# Mutations in a helical minibinder against a sushi domain protein

The target is a sushi domain-containing protein from the turtle group Durocryptodira, and the sequence used may be only part of the full protein.

Target sequence: YKKYWNGILPPPKKRCPHPPDIDLAEIVRGEKAEYQEGDVVQYRCYPGYTLVGPEKITCSGEKWTPPPKCLGTGEKCGRPPTIENGDITTFSLKEYAFGSSVEYRCQHYYIIEGERKSYCYNGIWTKAPVCLGKKNIQ

Starting minibinder, 69 residues: SAFTEDQQRAIENQRRILRRKIAGASEEKRREAERQFDEAVRALREVPPENFPAVLVDAQKRIVAAAQQ

Here is the predicted structure of the unmutated complex.
Amino acid sequence: YKKYWNGILPPPKKRCPHPPDIDLAEIVRGEKAEYQEGDVVQYRCYPGYTLVGPEKITCSGEKWTPPPKCLGTGEKCGRPPTIENGDITTFSLKEYAFGSSVEYRCQHYYIIEGERKSYCYNGIWTKAPVCLGKKNIQ
Amino acid sequence: SAFTEDQQRAIENQRRILRRKIAGASEEKRREAERQFDEAVRALREVPPENFPAVLVDAQKRIVAAAQQ
Repeated sequence: YKKYWNGILPPPKKRCPHPPDIDLAEIVRGEKAEYQEGDVVQYRCYPGYTLVGPEKITCSGEKWTPPPKCLGTGEKCGRPPTIENGDITTFSLKEYAFGSSVEYRCQHYYIIEGERKSYCYNGIWTKAPVCLGKKNIQ
Repeated sequence: SAFTEDQQRAIENQRRILRRKIAGASEEKRREAERQFDEAVRALREVPPENFPAVLVDAQKRIVAAAQQ
């Protein structure tokens, strides 16, 4: 009722959820505890990353307009690590930008152990998962 | 050595994201996630500056995933 004086005011504006969390970015303007129609937030990438897309997004129709991405300008990675009895879910590229990821899937009858995704950090892929057969699961 | 102002701001931003995403987890899981994040922050002192933001974000995501299981 803080937005009503005597009951003749229009109903409260529709609300949005918390703005998307953008990898390698922060909200530098417009952060609130709660968000409503027309609110704007502005993103900035961490130092060393380039913003691709709009720096500002708006709450409209109970959802946010499409957010930007932050891409690294650091060293690219080569092909992702290969794993036995599994593979990445997408077509393998010769190069990946800093901050790229790939996701692994195990063959039938194998169970994934470890992080399903591997990330490119400055020329180096994070540890890939392993695929274990049922009788090898410890 | 001390973190730069940009580094400290990034750490605080990732901690806020962590806390928001694990708010629905049990008190025990939230406490463990905070401990793991503090450990990750201590380890960041050994990370080259160019890798710092990516390593920080990766740590936050892994800790959140563990707390939400």

The target site combines strand residues Ala25, Glu26, Ile27, Arg44 and Tyr49 with loop residues His18, Asp21, Asp23, Leu24, Glu31, Tyr46, Pro47 and Tyr121. The binder meets it with helices 1 and 3. All structures and binding effects described here are computed, not measured. Each variant is compared with the parent sequence, the best design up to that point, and mutations always refer to the binder.

## R16F, R20M and A54Y

In helix 1, binder Arg16 grazes target Glu31, while Arg20 hydrogen-bonds to target His18 and forms a salt bridge with Asp21. Binder Ala54, in helix 3, rests against target Phe98 and Tyr121. In our computational screen, the three mutations are predicted to weaken binding greatly, and no reliable complex emerges. Removing positive charge opposite acidic residues is a possible cause, as is crowding at position 54.

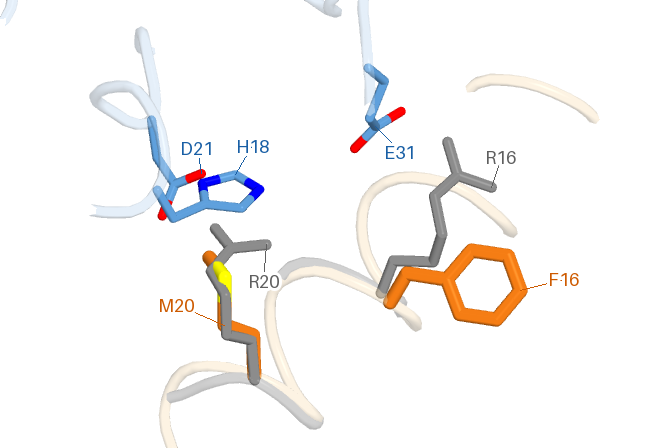
R20M and R16F overlaid on the parent pose near target His18, Asp21 and Glu31, with old side chains gray, new ones orange and target residues blue. Here and below, any dashes link polar atoms that lie close in one sampled model; the discussion ignores those that don't recur across predictions.

## Q14R

Binder Gln14, in helix 1, hydrogen-bonds to target Tyr46. The variant's predicted affinity seems about the same as the parent's, and the parent stays. Arg14 keeps that bond and reaches the target backbone at Ile22 and Ala25. Binder Asn13 and Asn51 lose their bonds to target Ala25 and Asn122, respectively, which may cancel the gain.

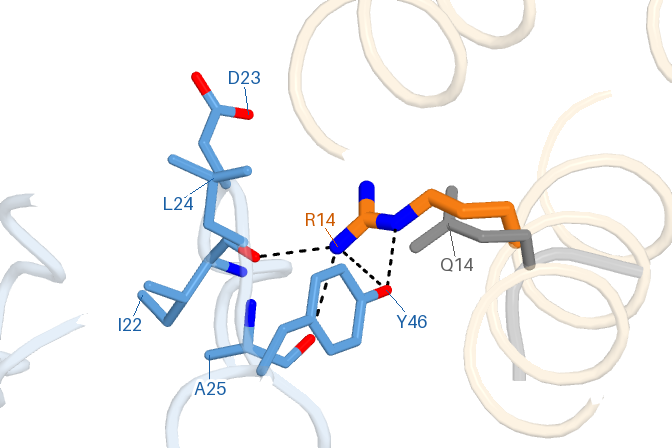
Q14R beside target Ile22, Ala25 and Tyr46.

## D6F, R16P and R62M

Binder Asp6, early in helix 1, lies against target Pro47. Binder Arg16 skims target Glu31, and Arg62 in helix 3 has no consistent partner. The modelled interaction suffers severely, leaving no dependable binding geometry. Proline in mid-helix is a likely culprit because it breaks backbone hydrogen bonding, though its effect is not isolated.

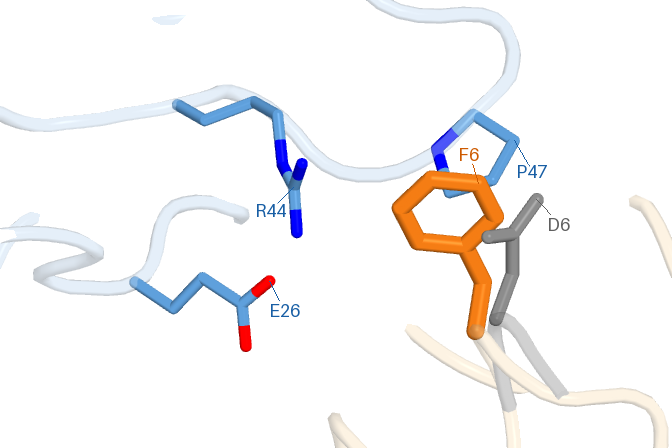
D6F near target Glu26, Arg44 and Pro47.

## N51F

Binder Asn51, in helix 3, hydrogen-bonds to target Asn122. With N51F in place, the binder is predicted to bind less well, so the mutation is set aside. The ring settles against target Tyr121, Ile124 and Thr126. In this background, the nonpolar contact apparently fails to repay the lost hydrogen bond.

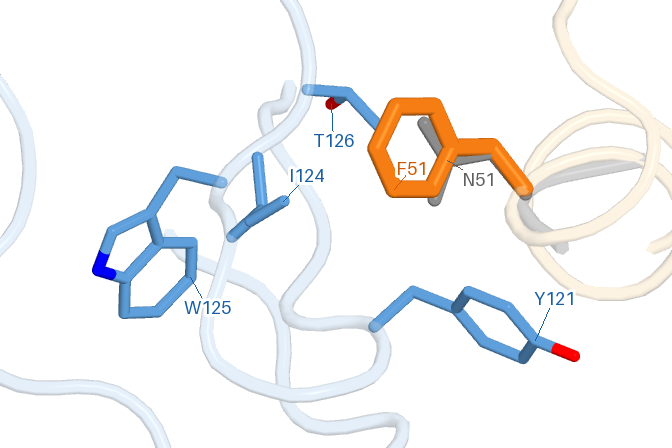
N51F near target Tyr121, Ile124 and Thr126, with the old binder overlaid on the new pose.

## I17N

Binder Ile17, in helix 1, sits against target Asp21. The I17N variant is expected to lose affinity. Asn17 hardly reaches Asp21, and binder Arg20 loses its salt bridge to that residue, despite added contact from binder Lys21 and Lys61. Isoleucine may help hold the charged pair in position.

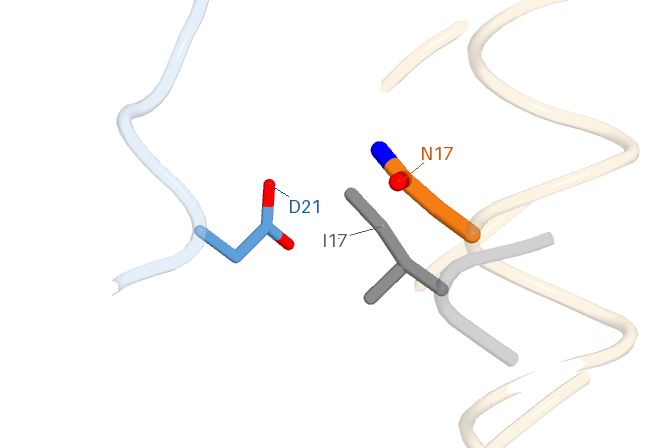
I17N opposite target Asp21.

## D6F, Q14Y and R20N

These helix 1 mutations replace the binder's Asp6 beside target Pro47, Gln14 bonded to target Tyr46, and Arg20 engaging target His18 and Asp21. The screen predicts much weaker binding and cannot place the variant with confidence. Asparagine is too short and lacks the charge to replace Arg20, but either new ring could also contribute.

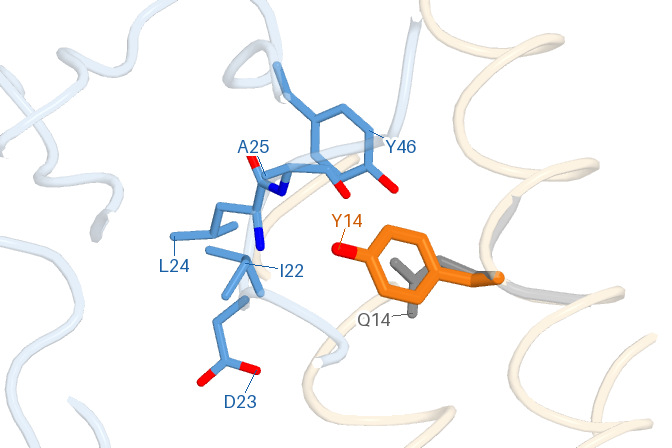
Q14Y overlaid on the parent pose near target Ile22, Ala25 and Tyr46.

## R16M, R20Q and K61E

Binder Arg16 lies near target Glu31, Arg20 pairs with target Asp21, and Lys61 in helix 3 pairs with target Asp23. Predicted affinity appears far below the parent's, with no convincing complex. The variant removes positive charges and puts an acid opposite Asp23, so poor electrostatic matching is a reasonable explanation.

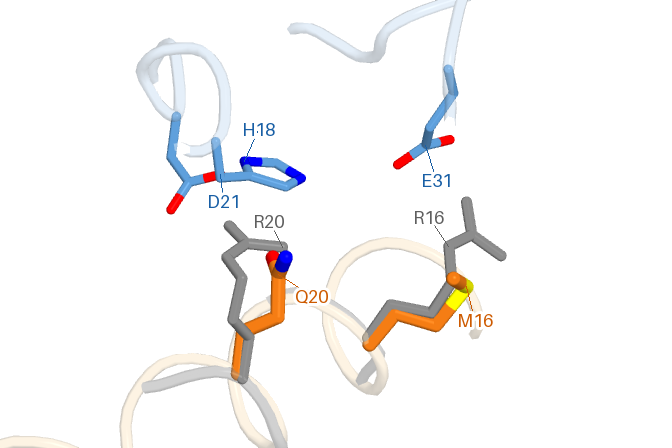
R20Q and R16M overlaid on the parent pose near target His18, Asp21 and Glu31.

## D6I

This mutation changes only binder Asp6, the neighbor of target Pro47. The computed interaction suffers. Ile6 still touches Pro47, while the distant bond between binder Asn51 and target Asn122 disappears. The local contacts do not explain the decline.

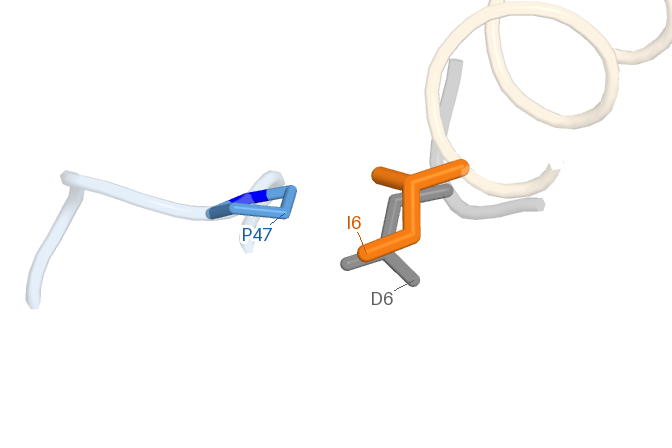
D6I beside target Pro47.

## R20K, N51I and V57I

Binder Arg20 engages target His18 and Asp21, and Asn51 bonds to target Asn122. Binder Val57, in helix 3, lightly brushes target Asp23, Leu24 and Tyr46. With these mutations, the binder is predicted to bind far worse, and its placement is uncertain. Keeping a positive charge at position 20 is not enough here. Arginine's broader hydrogen-bonding group may matter, or the helix 3 changes may be responsible.

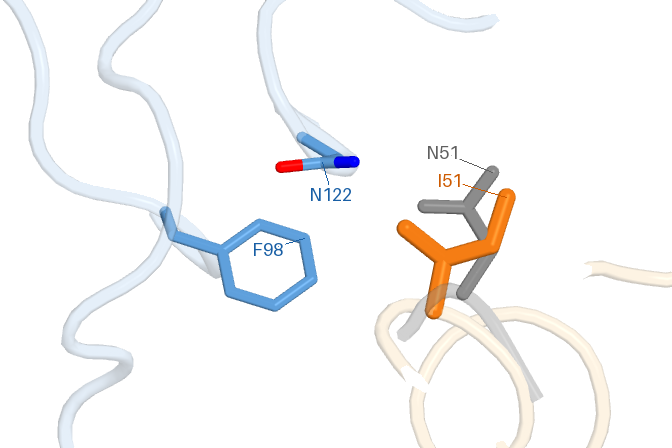
N51I overlaid on the parent pose near target Phe98 and Asn122.

## I17F, E50D and A54Y

Binder Ile17 contacts target Asp21, and Ala54 contacts target Phe98 and Tyr121. Binder Glu50, in helix 3, only grazes target Tyr49, Phe98 and Asn122. The variant is expected to lose much of its affinity, and no trustworthy pose is found. Both variants carrying A54Y fare badly, which suggests a poor fit for the ring without proving it.

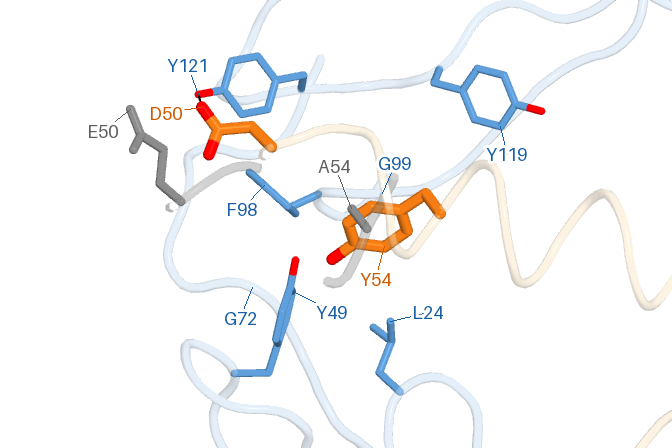
A54Y and E50D near target Leu24, Tyr49, Phe98, Tyr119 and Tyr121.

## A10L, D58I and K61V

Binder Ala10, in helix 1, lies against target Tyr46. In helix 3, Asp58 brushes target Tyr119 and Lys61 pairs with target Asp23. The screen predicts a large loss of binding and yields no reliable arrangement. Leucine may crowd Tyr46, and valine cannot form the salt bridge.

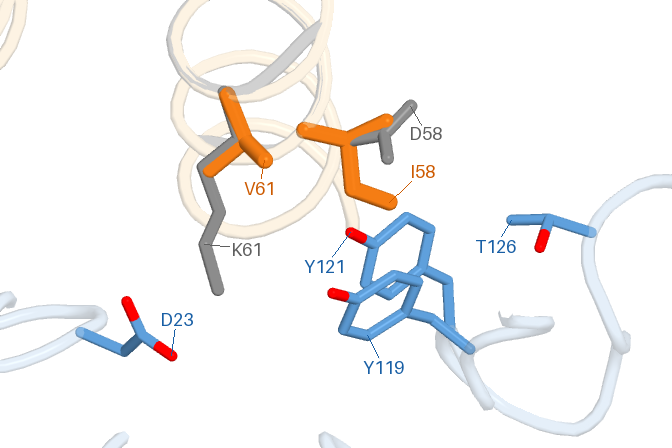
D58I and K61V overlaid on the parent pose near target Asp23, Tyr119 and Tyr121.

## Q14R, N51F and A54R

Binder Gln14 bonds to target Tyr46, Asn51 bonds to target Asn122, and Ala54 touches target Phe98 and Tyr121. The variant's predicted affinity is higher, and it becomes the parent sequence.

Arg14 again bonds to target Tyr46 and the nearby backbone, and Phe51 meets target Tyr121 and Thr126. Arg54 stretches along target Leu24 and Tyr119 and hydrogen-bonds to the Gly99 backbone. Since Q14R alone is neutral and N51F alone is unfavorable, the long, flexible Arg54 may supply the gain, but the mutations could also depend on one another.

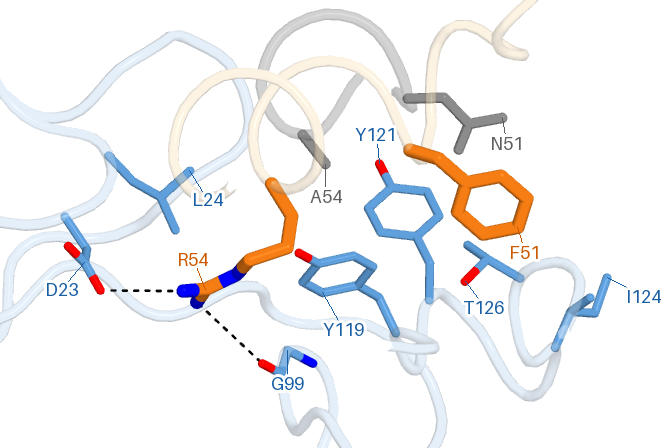
A54R and N51F among target Leu24, Gly99, Tyr119, Tyr121 and Thr126.

## F51Y

Binder Phe51 rests against target Tyr121 and Thr126. The modelled interaction is essentially unaffected by F51Y, and the parent is retained. Tyr51 touches the same residues, and its hydroxyl apparently finds no useful partner.

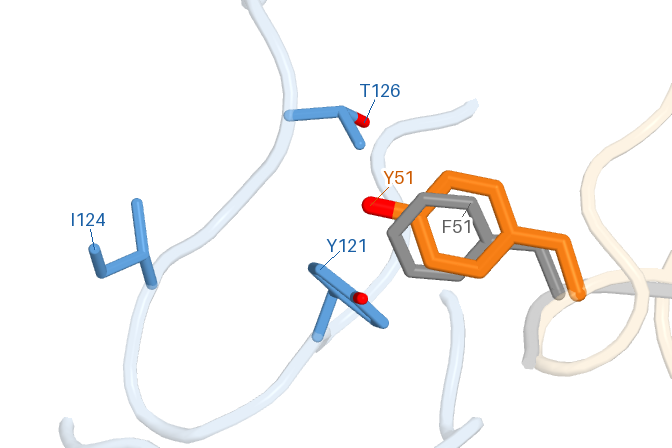
F51Y beside target Tyr121, Ile124 and Thr126.

## P53Y

In the parent, binder Pro53 in helix 3 contacts target Tyr49. With P53Y in place, the binder is predicted to bind better, and the mutation is carried forward. Tyr53 spans target Tyr46, Pro47 and Tyr49. A broad aromatic ring probably covers this patch of tyrosine and proline rings more fully than proline can.

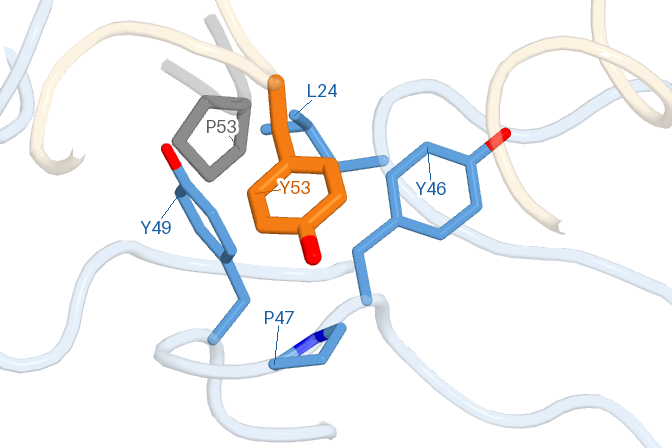
P53Y with target Leu24, Tyr46, Pro47 and Tyr49.

## N13W, R20L and R54W

Binder Asn13, in helix 1, touches target Glu26 and bonds to Tyr46. Binder Arg20 engages target His18 and Asp21, and Arg54 lies along target Leu24. The variant is expected to lose affinity sharply, with no credible docked structure. Loss of the Arg20 salt bridge and the bulk of the tryptophans are both plausible causes.

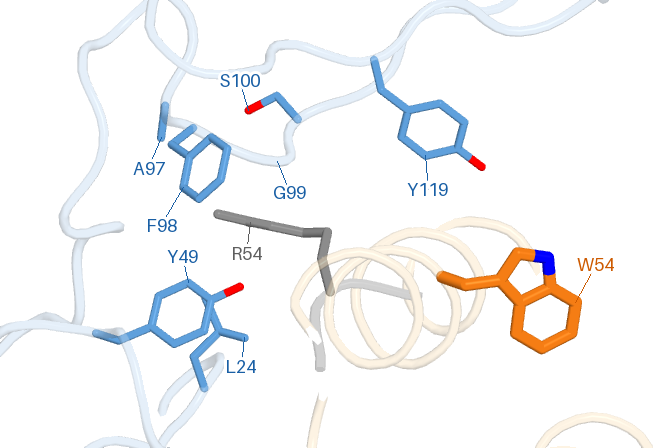
R54W overlaid on the parent pose near target Leu24, Tyr49, Phe98 and Tyr119.

## R14H, K21Q and K61R

Binder Arg14 bonds to target Tyr46 and the Ile22 backbone. Binder Lys21, in helix 1, pairs with target Asp21, and Lys61 with target Asp23. The screen predicts roughly unchanged binding, so the parent stays. His14 keeps the Tyr46 bond, Gln21 hydrogen-bonds to Asp21, and Arg61 preserves the Asp23 salt bridge. Each replacement retains a main partner, which probably explains the tolerance.

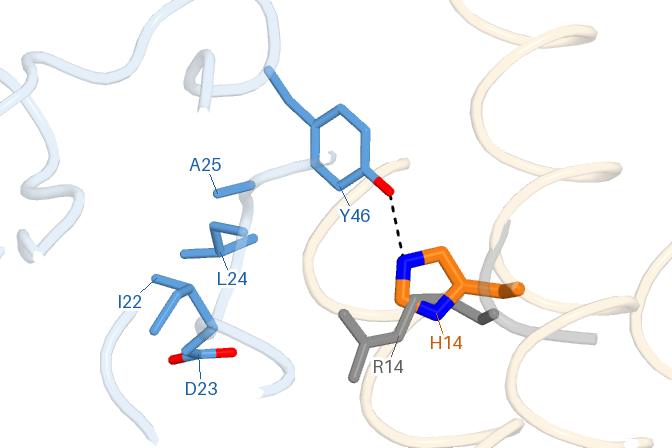
R14H near target Ile22, Ala25 and Tyr46.

## N13Y, R14E and F51L

Binder Asn13 contacts target Glu26 and Tyr46, Arg14 bonds to target Ile22 and Tyr46, and Phe51 touches target Tyr121. Predicted affinity is higher than the parent's, and all three mutations are carried forward.

Tyr13 lies against target Glu26 and hydrogen-bonds to the Ile27 backbone. Glu14 rests against and bonds to target Tyr46, while Leu51 maintains contact with target Tyr121. Binder Arg16 and Arg54 also gain salt bridges to target Glu31 and Asp23, respectively. These additions may explain the improvement, but no single mutation can be credited.

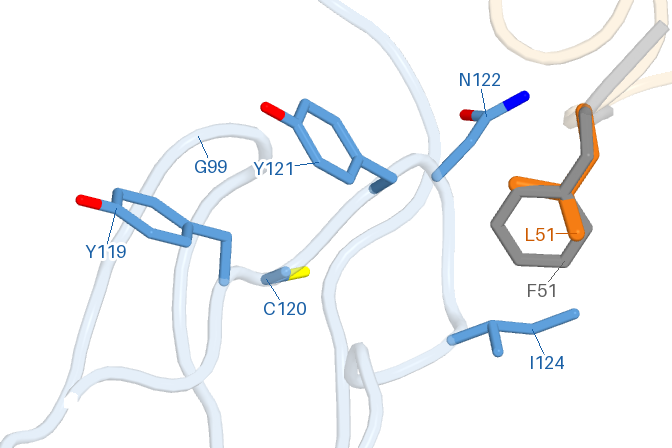
F51L near target Tyr119, Tyr121, Asn122 and Ile124.

## Y13W, I17M and E50D

Binder Tyr13 engages target Glu26 and Ile27, Ile17 touches target Asp21, and Glu50 skims target Tyr49. The modelled interaction suffers, and the parent is kept.

Trp13 bonds to the target's Ala25 backbone and touches Glu26, Ile27 and Glu31. Met17 reaches target His18 as well as Asp21, and Asp50 meets target Phe98 and Tyr121. However, binder Arg20 loses its Asp21 salt bridge, as it does with I17N, and binder Val57 loses contact with target Tyr46. These losses may outweigh the wider coverage.

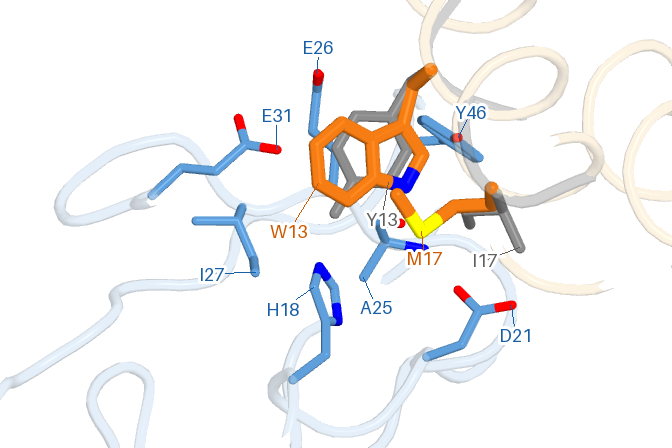
Y13W and I17M near target His18, Asp21, Ala25, Glu26, Ile27 and Glu31, with the old binder overlaid on the new pose.

## The final design

The best design overall carries N13Y, Q14E, N51L, P53Y and A54R relative to the start. It is predicted to bind far better than the starting design, with a confidently modelled interface.

Final sequence: SAFTEDQQRAIEYERRILRRKIAGASEEKRREAERQFDEAVRALREVPPELFYRVLVDAQKRIVAAAQQ

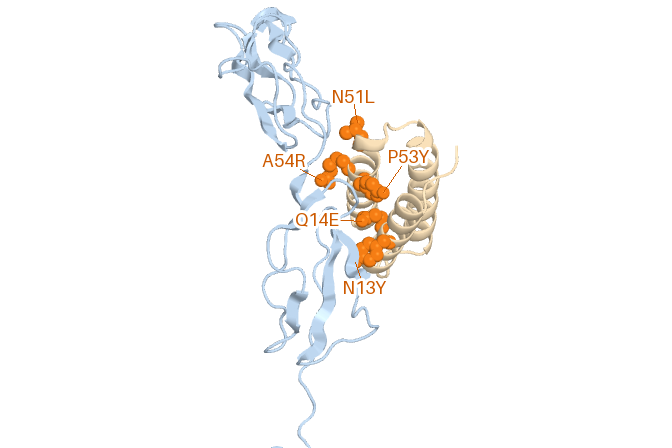
The final complex, with the target pale blue, the binder pale orange and side chains that differ from the start as orange spheres.

## What the target wants from a binder

The predictions favor positive side chains opposite the target's acids. Binder Arg9 pairs with target Glu26, Arg16 with Glu31, Arg20 and Lys21 with Asp21, and Arg54 and Lys61 with Asp23. Arg20 looks especially worth keeping: every variant replacing it fares far worse, although each also carries other mutations. Isoleucine at binder position 17 appears to support its salt bridge.

Around target Tyr46, Pro47 and Tyr49, the predictions favor an aromatic ring at binder position 53, the only improvement isolated by a single mutation, with Ala10 and Val57 alongside. Position 14 accepts several side chains that hydrogen-bond to Tyr46, regardless of charge. Tyrosine at position 13 reaches the target's strand backbone. A nonpolar residue at position 51 suits target Tyr121 in designs that also carry Arg54.

The predictions disfavor replacing binder Asp6 with isoleucine or Ile17 with asparagine. On the weaker evidence of combined mutations, they also argue against proline within helix 1, large aromatics at position 54, loss of positive charge at position 61, and extra contact gained at the expense of the Arg20 salt bridge.